User: How does this starting minibinder sit on its target, a DUF6894 domain-containing protein from Pseudomonadota?

Target: MPMLYFFNIIEGSVEIPDPEGTDLPSWEAAQEEAAAVVRELSREFPGRFGSRSVLEVVTGCGRRVMALPIRGHWYSLT

Starting design: QEEEERRRFSRILENIYIELYEIMRRTGNNDTIIKAAAAKLFKKYGLTKRQRRIVRALVEIIKDFLRRRRRRRRRRQ

This is the structural model for those sequences.
């Protein structure tokens, strides 16, 4: 059964919830989507998100399954 | 093809920014109006769910910008 994943942006006290969610077939597909979102956010809004900004991925039951730094998985892995 | 599509989305995002900024500047932080405007833009440009997430981030960036204009208190520079 596909899982519903919600991709929330968290920056300090500001939260940008994902109201729609996305049906994805696996944790790996959710990871790929999260990475793509982070890359596009960094690309479209360079320097806008601070070092503490994360993309949080939550399942429909509310369980957080990953969190990716928005600035950063590109930079922090170098 | 991929690069062309990314440039197309960036151009679309600029247009969306201009339109949303004006709506939000005039009407303030009315989430109902903002969501309706965004939904029309999602349909107008045929945005994917990923692209819609980017636009939702843009909305919050604009809110933050407008809130800061209220401001820092400066009546003049």
């Amino acid at each position: 059964m596909p899982m519903l994943y919600f991709f929330n942006i968290i920056e300090g006290s500001v939260e940008i919830p994902d109201p729609e969610g996305t049906d994805l077939p696996s944790w790996e597909a959710a990871q790929e989507e999260a990475a793509a979102v982070v890359r596009e956010l960094s690309r479209e809004f360079p320097g806008r998100f601070g070092s503490r900004s994360v993309l949080e991925v939550v399942t429909g039951c509310g369980r957080r399954v990953m969190a990716l730094p928005i600035r950063g998985h590109w930079y922090s892995l170098t | 093809q991929e690069e062309e599509e990314r440039r197309r989305f960036s151009r679309i995002l600029e247009n969306i920014y201009i339109e949303l900024y004006e709506i939000m500047r005039r009407t303030g932080n009315n989430d109902t109006i903002i969501k309706a405007a965004a939904a029309k833009l999602f349909k107008k440009y045929g945005l994917t769910k990923r692209q819609r997430r980017i636009v939702r981030a843009l909305v919050e960036i604009i809110k933050d910008f407008l809130r800061r204009r209220r401001r820092r208190r400066r009546r003049r520079q």

Model: Mostly through its third helix. Binder R50, R52, R53 and R56 form salt bridges across the target's acidic D18, E20 and E33, while binder I54, L58 and I61 gather around target F45. From the first helix, R6, S10 and L13 reach the target's R43, E44 and F45. Everything here is evaluated in silico, so structures and outcomes alike are computed, not measured. Each design is compared with the reference, the best one so far.

User: Are R50Q and I54V together likely to reinforce the interaction?

Model: No, they likely undermine it. R50 pairs with target E33, and I54 rests against target E40, L41, E44 and F45. The variant has no reliable placement, so losing the charge, shortening the hydrophobic side chain, or both could be responsible.

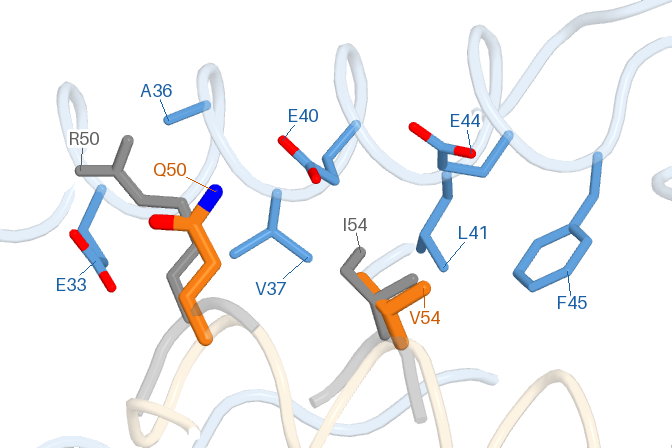
R50Q and I54V near target E33, L41 and F45, with old side chains gray, new ones orange and target residues blue. In every panel, a dashed line is a polar contact in that particular model; the text counts only contacts that most of the models share.

User: Consider A39E with E60Q. Do they raise, lower or preserve predicted binding?

Model: They raise it, and this becomes the reference. Position 39, in the second helix, has no stable contact either way. Q60 keeps the contact with target I16 and adds V14. A neutral amide may suit these hydrophobic strand residues better than a charge, though neither replacement is tested alone.

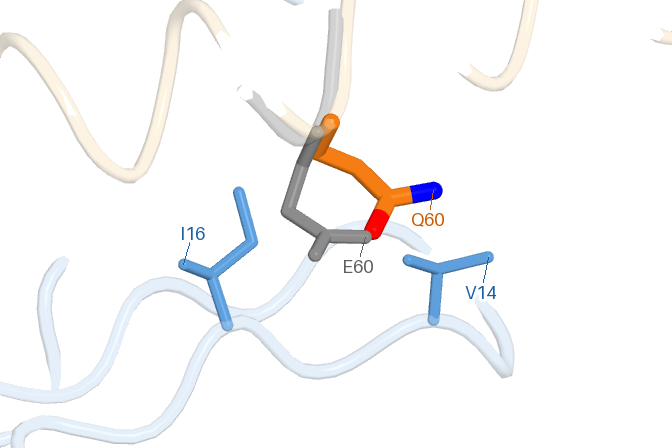
E60Q beside target V14 and I16.

User: Is it a worse binder after K49Y and L58F?

Model: Yes, it is predicted to bind far worse. K49 hydrogen-bonds to the backbone of target G21, and L58 lies against target F45. The aromatic rings may not fit, but without a dependable pose the cause stays open.

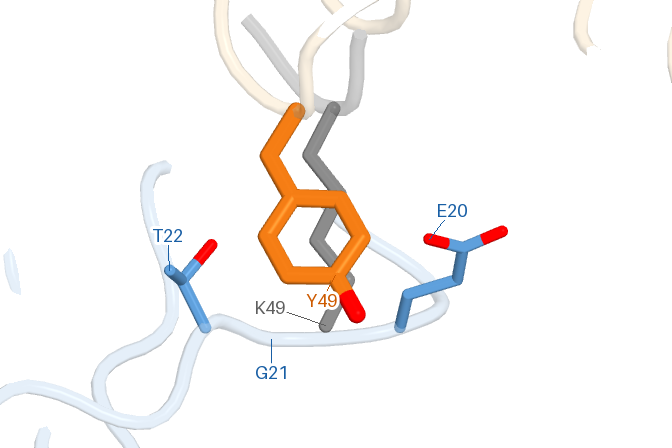
K49Y by target E20, G21 and T22.

User: What happens to binding with R6Y and Q60N?

Model: The prediction is much weaker binding. Y6 still touches target R43, without the charge repulsion. The shorter N60 keeps target I16 but loses V14, and binder R50 comes off target A36. Lost reach at 60 may contribute, but so may the tyrosine.

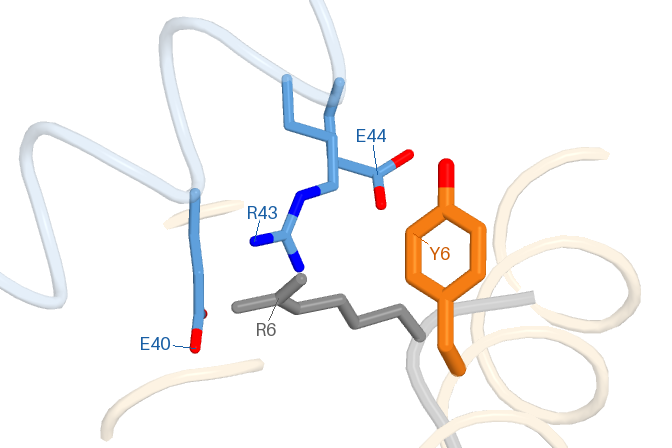
R6Y near target E40, R43 and E44.

User: Is R52K likely to strengthen the interaction?

Model: No, it likely leaves it as is. Lysine keeps arginine's salt bridge to target E20, so either positive side chain seems to serve. Binder E39 also comes near E20, at no evident net cost. The reference stays.

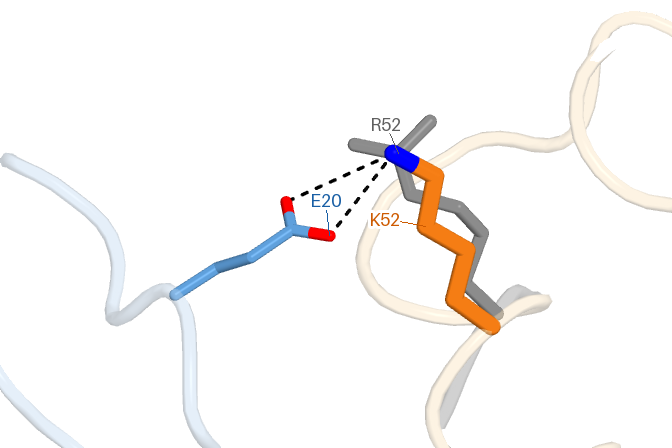
R52K beside target E20.

User: Take R6K with R69E. Does predicted binding rise, fall or hold?

Model: It rises, and both are carried forward. K6 lies against the like-charged target R43 just as arginine does, and position 69, farther along the third helix, makes no lasting contact before or after. The contacts don't explain the gain.

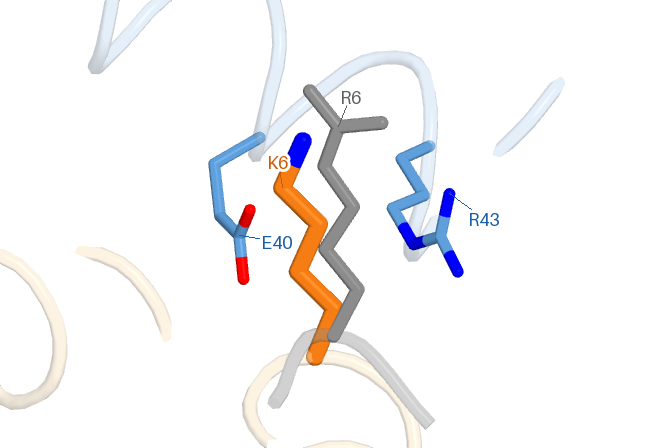
R6K near target E40 and R43.

User: Do R50E and Q60Y make it a poorer binder than the reference?

Model: Yes, far poorer in the prediction. Y60 retains target V14 and I16, and binder K6 gains a salt bridge to target E40. But E50 puts a negative charge beside target E33, turning attraction into repulsion. That is the likelier cause, although the pair isn't separated.

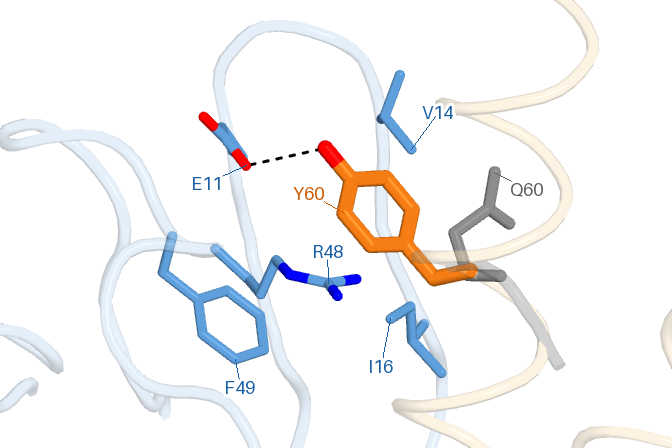
Q60Y near target V14, I16 and F49.

User: What if we go with R53V?

Model: Predicted binding improves greatly, making this the reference. R53 lies on target F7, forms salt bridges with D18 and E33, and hydrogen-bonds to T22. Valine gives up those polar bonds and only grazes target F7, I9, D18 and V37, while binder R52 loses some packing against target E20. This partly hydrophobic spot may prefer a small nonpolar group, since burying a long charged one can cost more than its salt bridges repay.

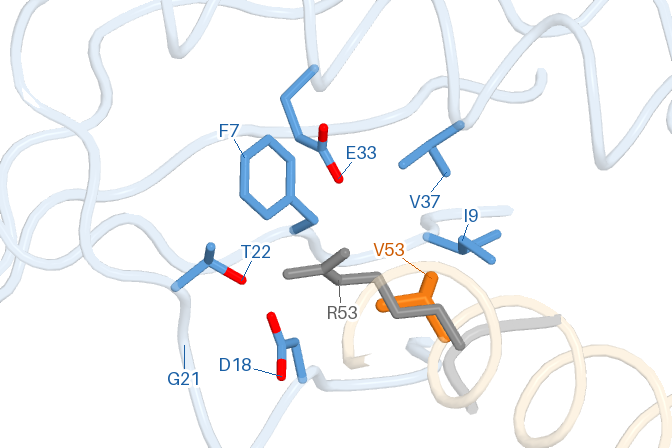
R53V among target F7, I9, D18, T22, E33 and V37.

User: Are I54P and A57I likely to reinforce the interaction?

Model: No, they likely undermine it severely. I54 sits on target E40, L41 and F45, and A57 lightly brushes target I9, I16, L41, F45 and F49. Proline tends to disrupt helices, and isoleucine may overfill alanine's space. Both are conjecture, as no trustworthy pose emerges.

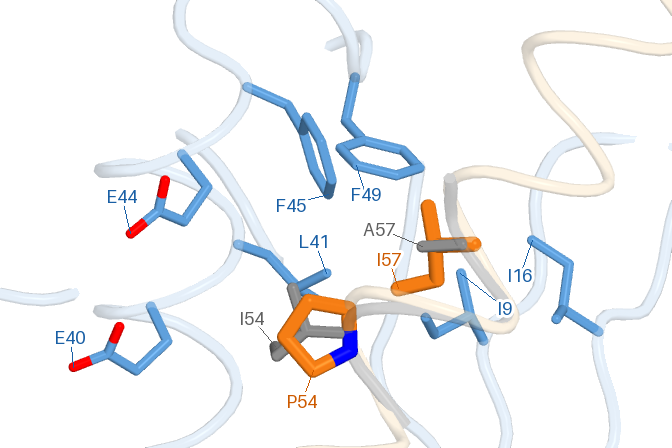
I54P and A57I laid onto the earlier design's pose, near target I9, I16, L41, F45 and F49.

User: Consider L58K with D64N. What is the expected effect on binding?

Model: They lower it. K58 still touches target F45 but brings a charge to an aromatic surface, and the neutral N64 loses aspartate's salt bridge with target R48. Either could account for the drop.

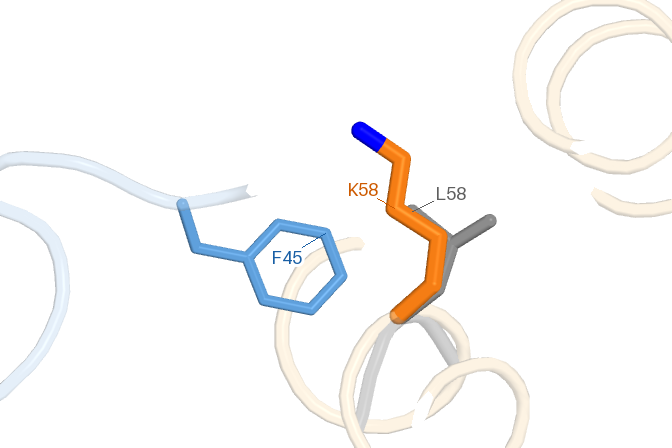
L58K against target F45.

User: Is the binder worse after V53Y and L58I?

Model: Yes, it is expected to bind far worse, and its placement becomes uncertain. Tyrosine may crowd valine's spot near target F7 and V37, while isoleucine branches closer to the backbone than leucine and may meet target F45 less well. Their effects can't be told apart.

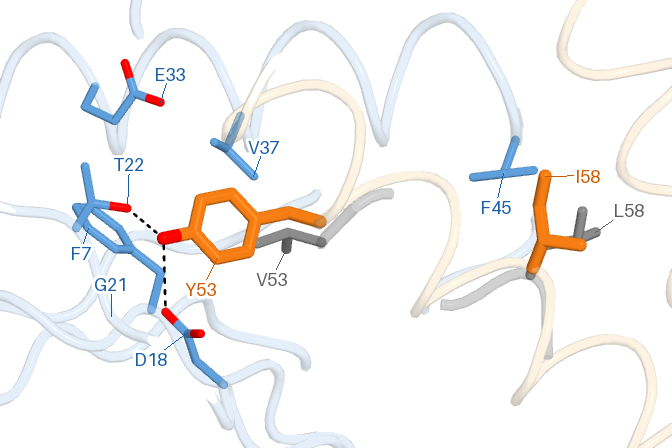
V53Y and L58I near target F7, D18, V37 and F45.

User: What happens with N15K?

Model: Nothing really; predicted binding is roughly unchanged. Neither side chain at this first-helix position holds a contact with the target, so the added charge apparently finds no partner. It isn't kept.

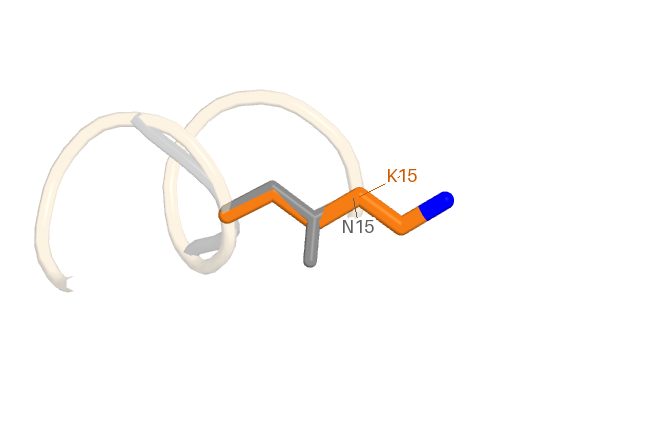
N15K, with no target residue close enough to be drawn.

User: Is I61Q likely to strengthen the interaction?

Model: No, it likely weakens it. I61 touches target F45 and R48, whereas glutamine keeps only F45. Binder L13 also loses F45, though K6 gains a backbone hydrogen bond with target R43. A polar group here seems to loosen the hydrophobic cluster.

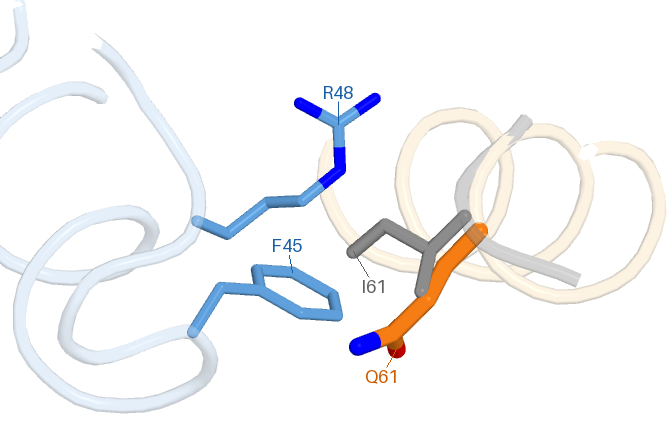
I61Q beside target F45 and R48.

User: Consider going back with K6R. Does it raise, lower or preserve predicted binding?

Model: It preserves it, and K6 stays. Both residues lie against target R43, with arginine bringing its charge closer. This hints that the earlier gain owes more to R69E, though the binder has changed at 53 since then.

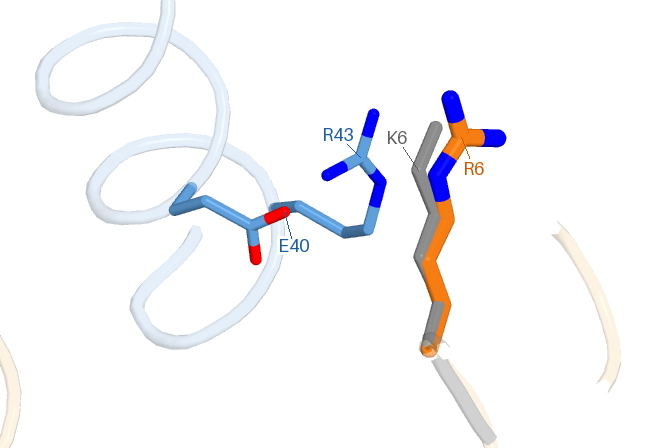
K6R near target E40 and R43.

User: Is it a worse binder with K6R and A38G together?

Model: No, it is predicted to bind about the same, and neither is adopted. R6 again sits against target R43. Position 38, in the second helix, has no persistent target contact, and glycine's extra flexibility appears tolerated.

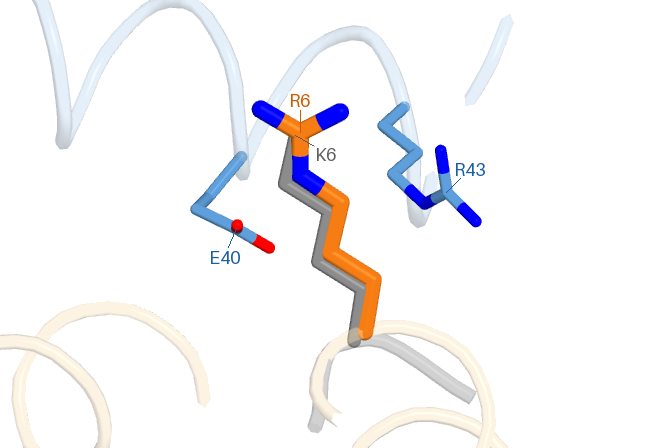
K6R, from the design with A38G, beside target E40 and R43.

User: What does R50N do to binding?

Model: In the model, it gets weaker. R50 stretches along target E33, A36 and V37 and forms a salt bridge with E33. Asparagine keeps V37 but loses A36 and offers E33 only a hydrogen bond. With the glutamine and glutamate designs, this suggests that length and positive charge matter here.

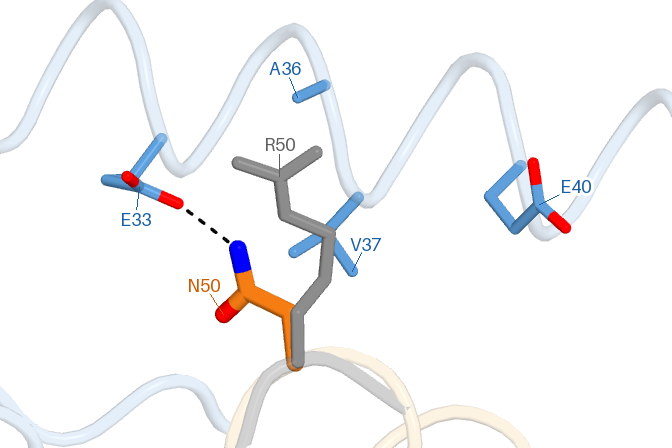
R50N near target E33, A36 and V37.

User: Is the interaction likely to be reinforced by R52N?

Model: No, it is likely undermined badly. N52 loses the salt bridge to target E20, and binder R56 loses its own, shifting toward target P17 and D18. Binder K49 gains contact with target T22, evidently not enough. Since lysine is tolerated, a long positive side chain at 52 seems to anchor this loop.

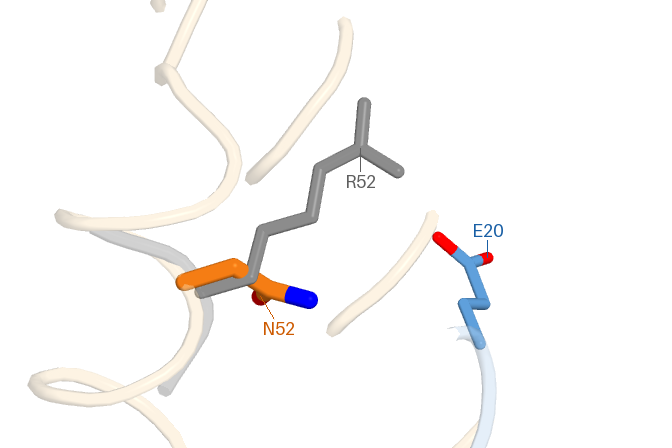
R52N beside target E20.

User: Take L13A. Does predicted binding go up, go down or hold?

Model: It goes down. L13 reaches from the first helix to target E44 and F45, while alanine just skims E44. The likely cost is lost hydrophobic cover over F45.

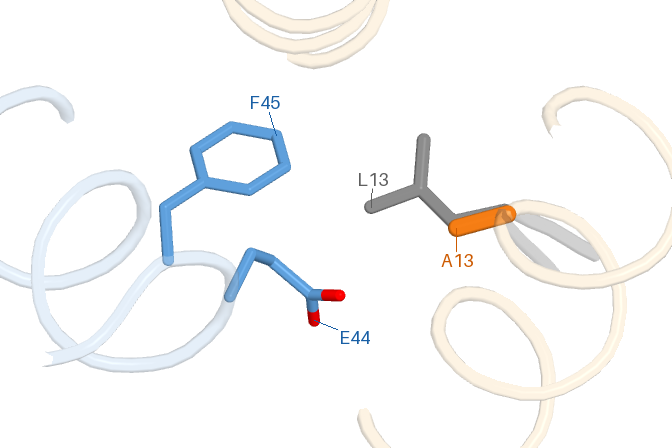
L13A near target E44 and F45.

User: Do K6R and R52K together leave it worse than the reference?

Model: No, binding is expected to be about the same. R6 stays against target R43, and K52 lies along target E20 with the salt bridge intact. Both keep the positive charge and make little difference alone or combined, so the reference stands.

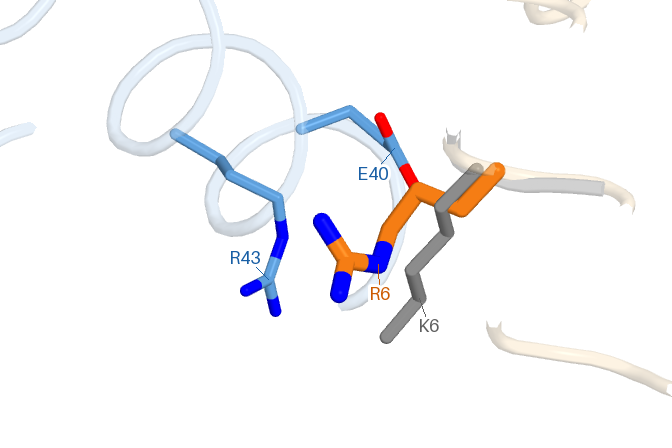
K6R, from the design with R52K, next to target E40 and R43.

User: Which design comes out best, and what does this target want?

Model: The best carries R6K, A39E, R53V, E60Q and R69E. It is predicted to bind far better than the start, with a confidently modelled interface.

Final design: QEEEEKRRFSRILENIYIELYEIMRRTGNNDTIIKAAAEKLFKKYGLTKRQRVIVRALVQIIKDFLRRERRRRRRRQ

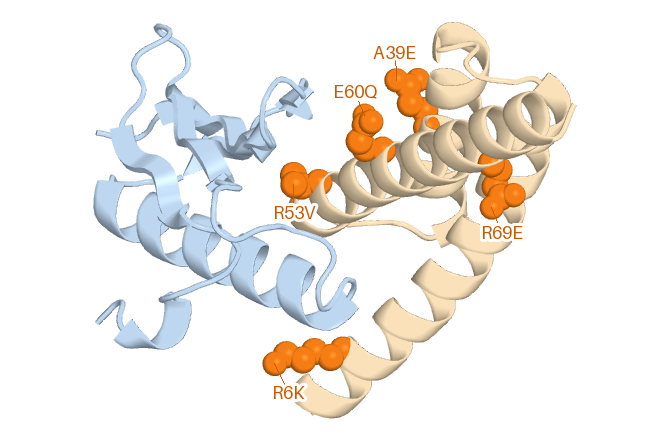
The final complex, target pale blue and binder pale orange, with side chains that differ from the start as orange spheres.

The predictions favor long positive side chains facing the target's acidic residues: binder R50 for E33, and arginine or lysine at 52, supported by R56, for E20. At 53, however, they favor a small hydrophobic valine over arginine, despite the lost salt bridges.

They also favor a hydrophobic cluster around target F45. Binder L13 and I61 each matter individually, while the evidence for I54 and L58 comes only from paired replacements, as does that for Q60 against target V14 and I16 and for D64 opposite target R48. Binder position 6 accepts lysine or arginine, and 15 and 38 tolerate the changes tried.

They disfavor short neutral residues at 50 or 52, and shrinking 13 or making 61 polar. On less direct evidence, they also argue against a negative charge at 50, proline at 54, and added bulk at 49, 57 or 58 or tyrosine at 53.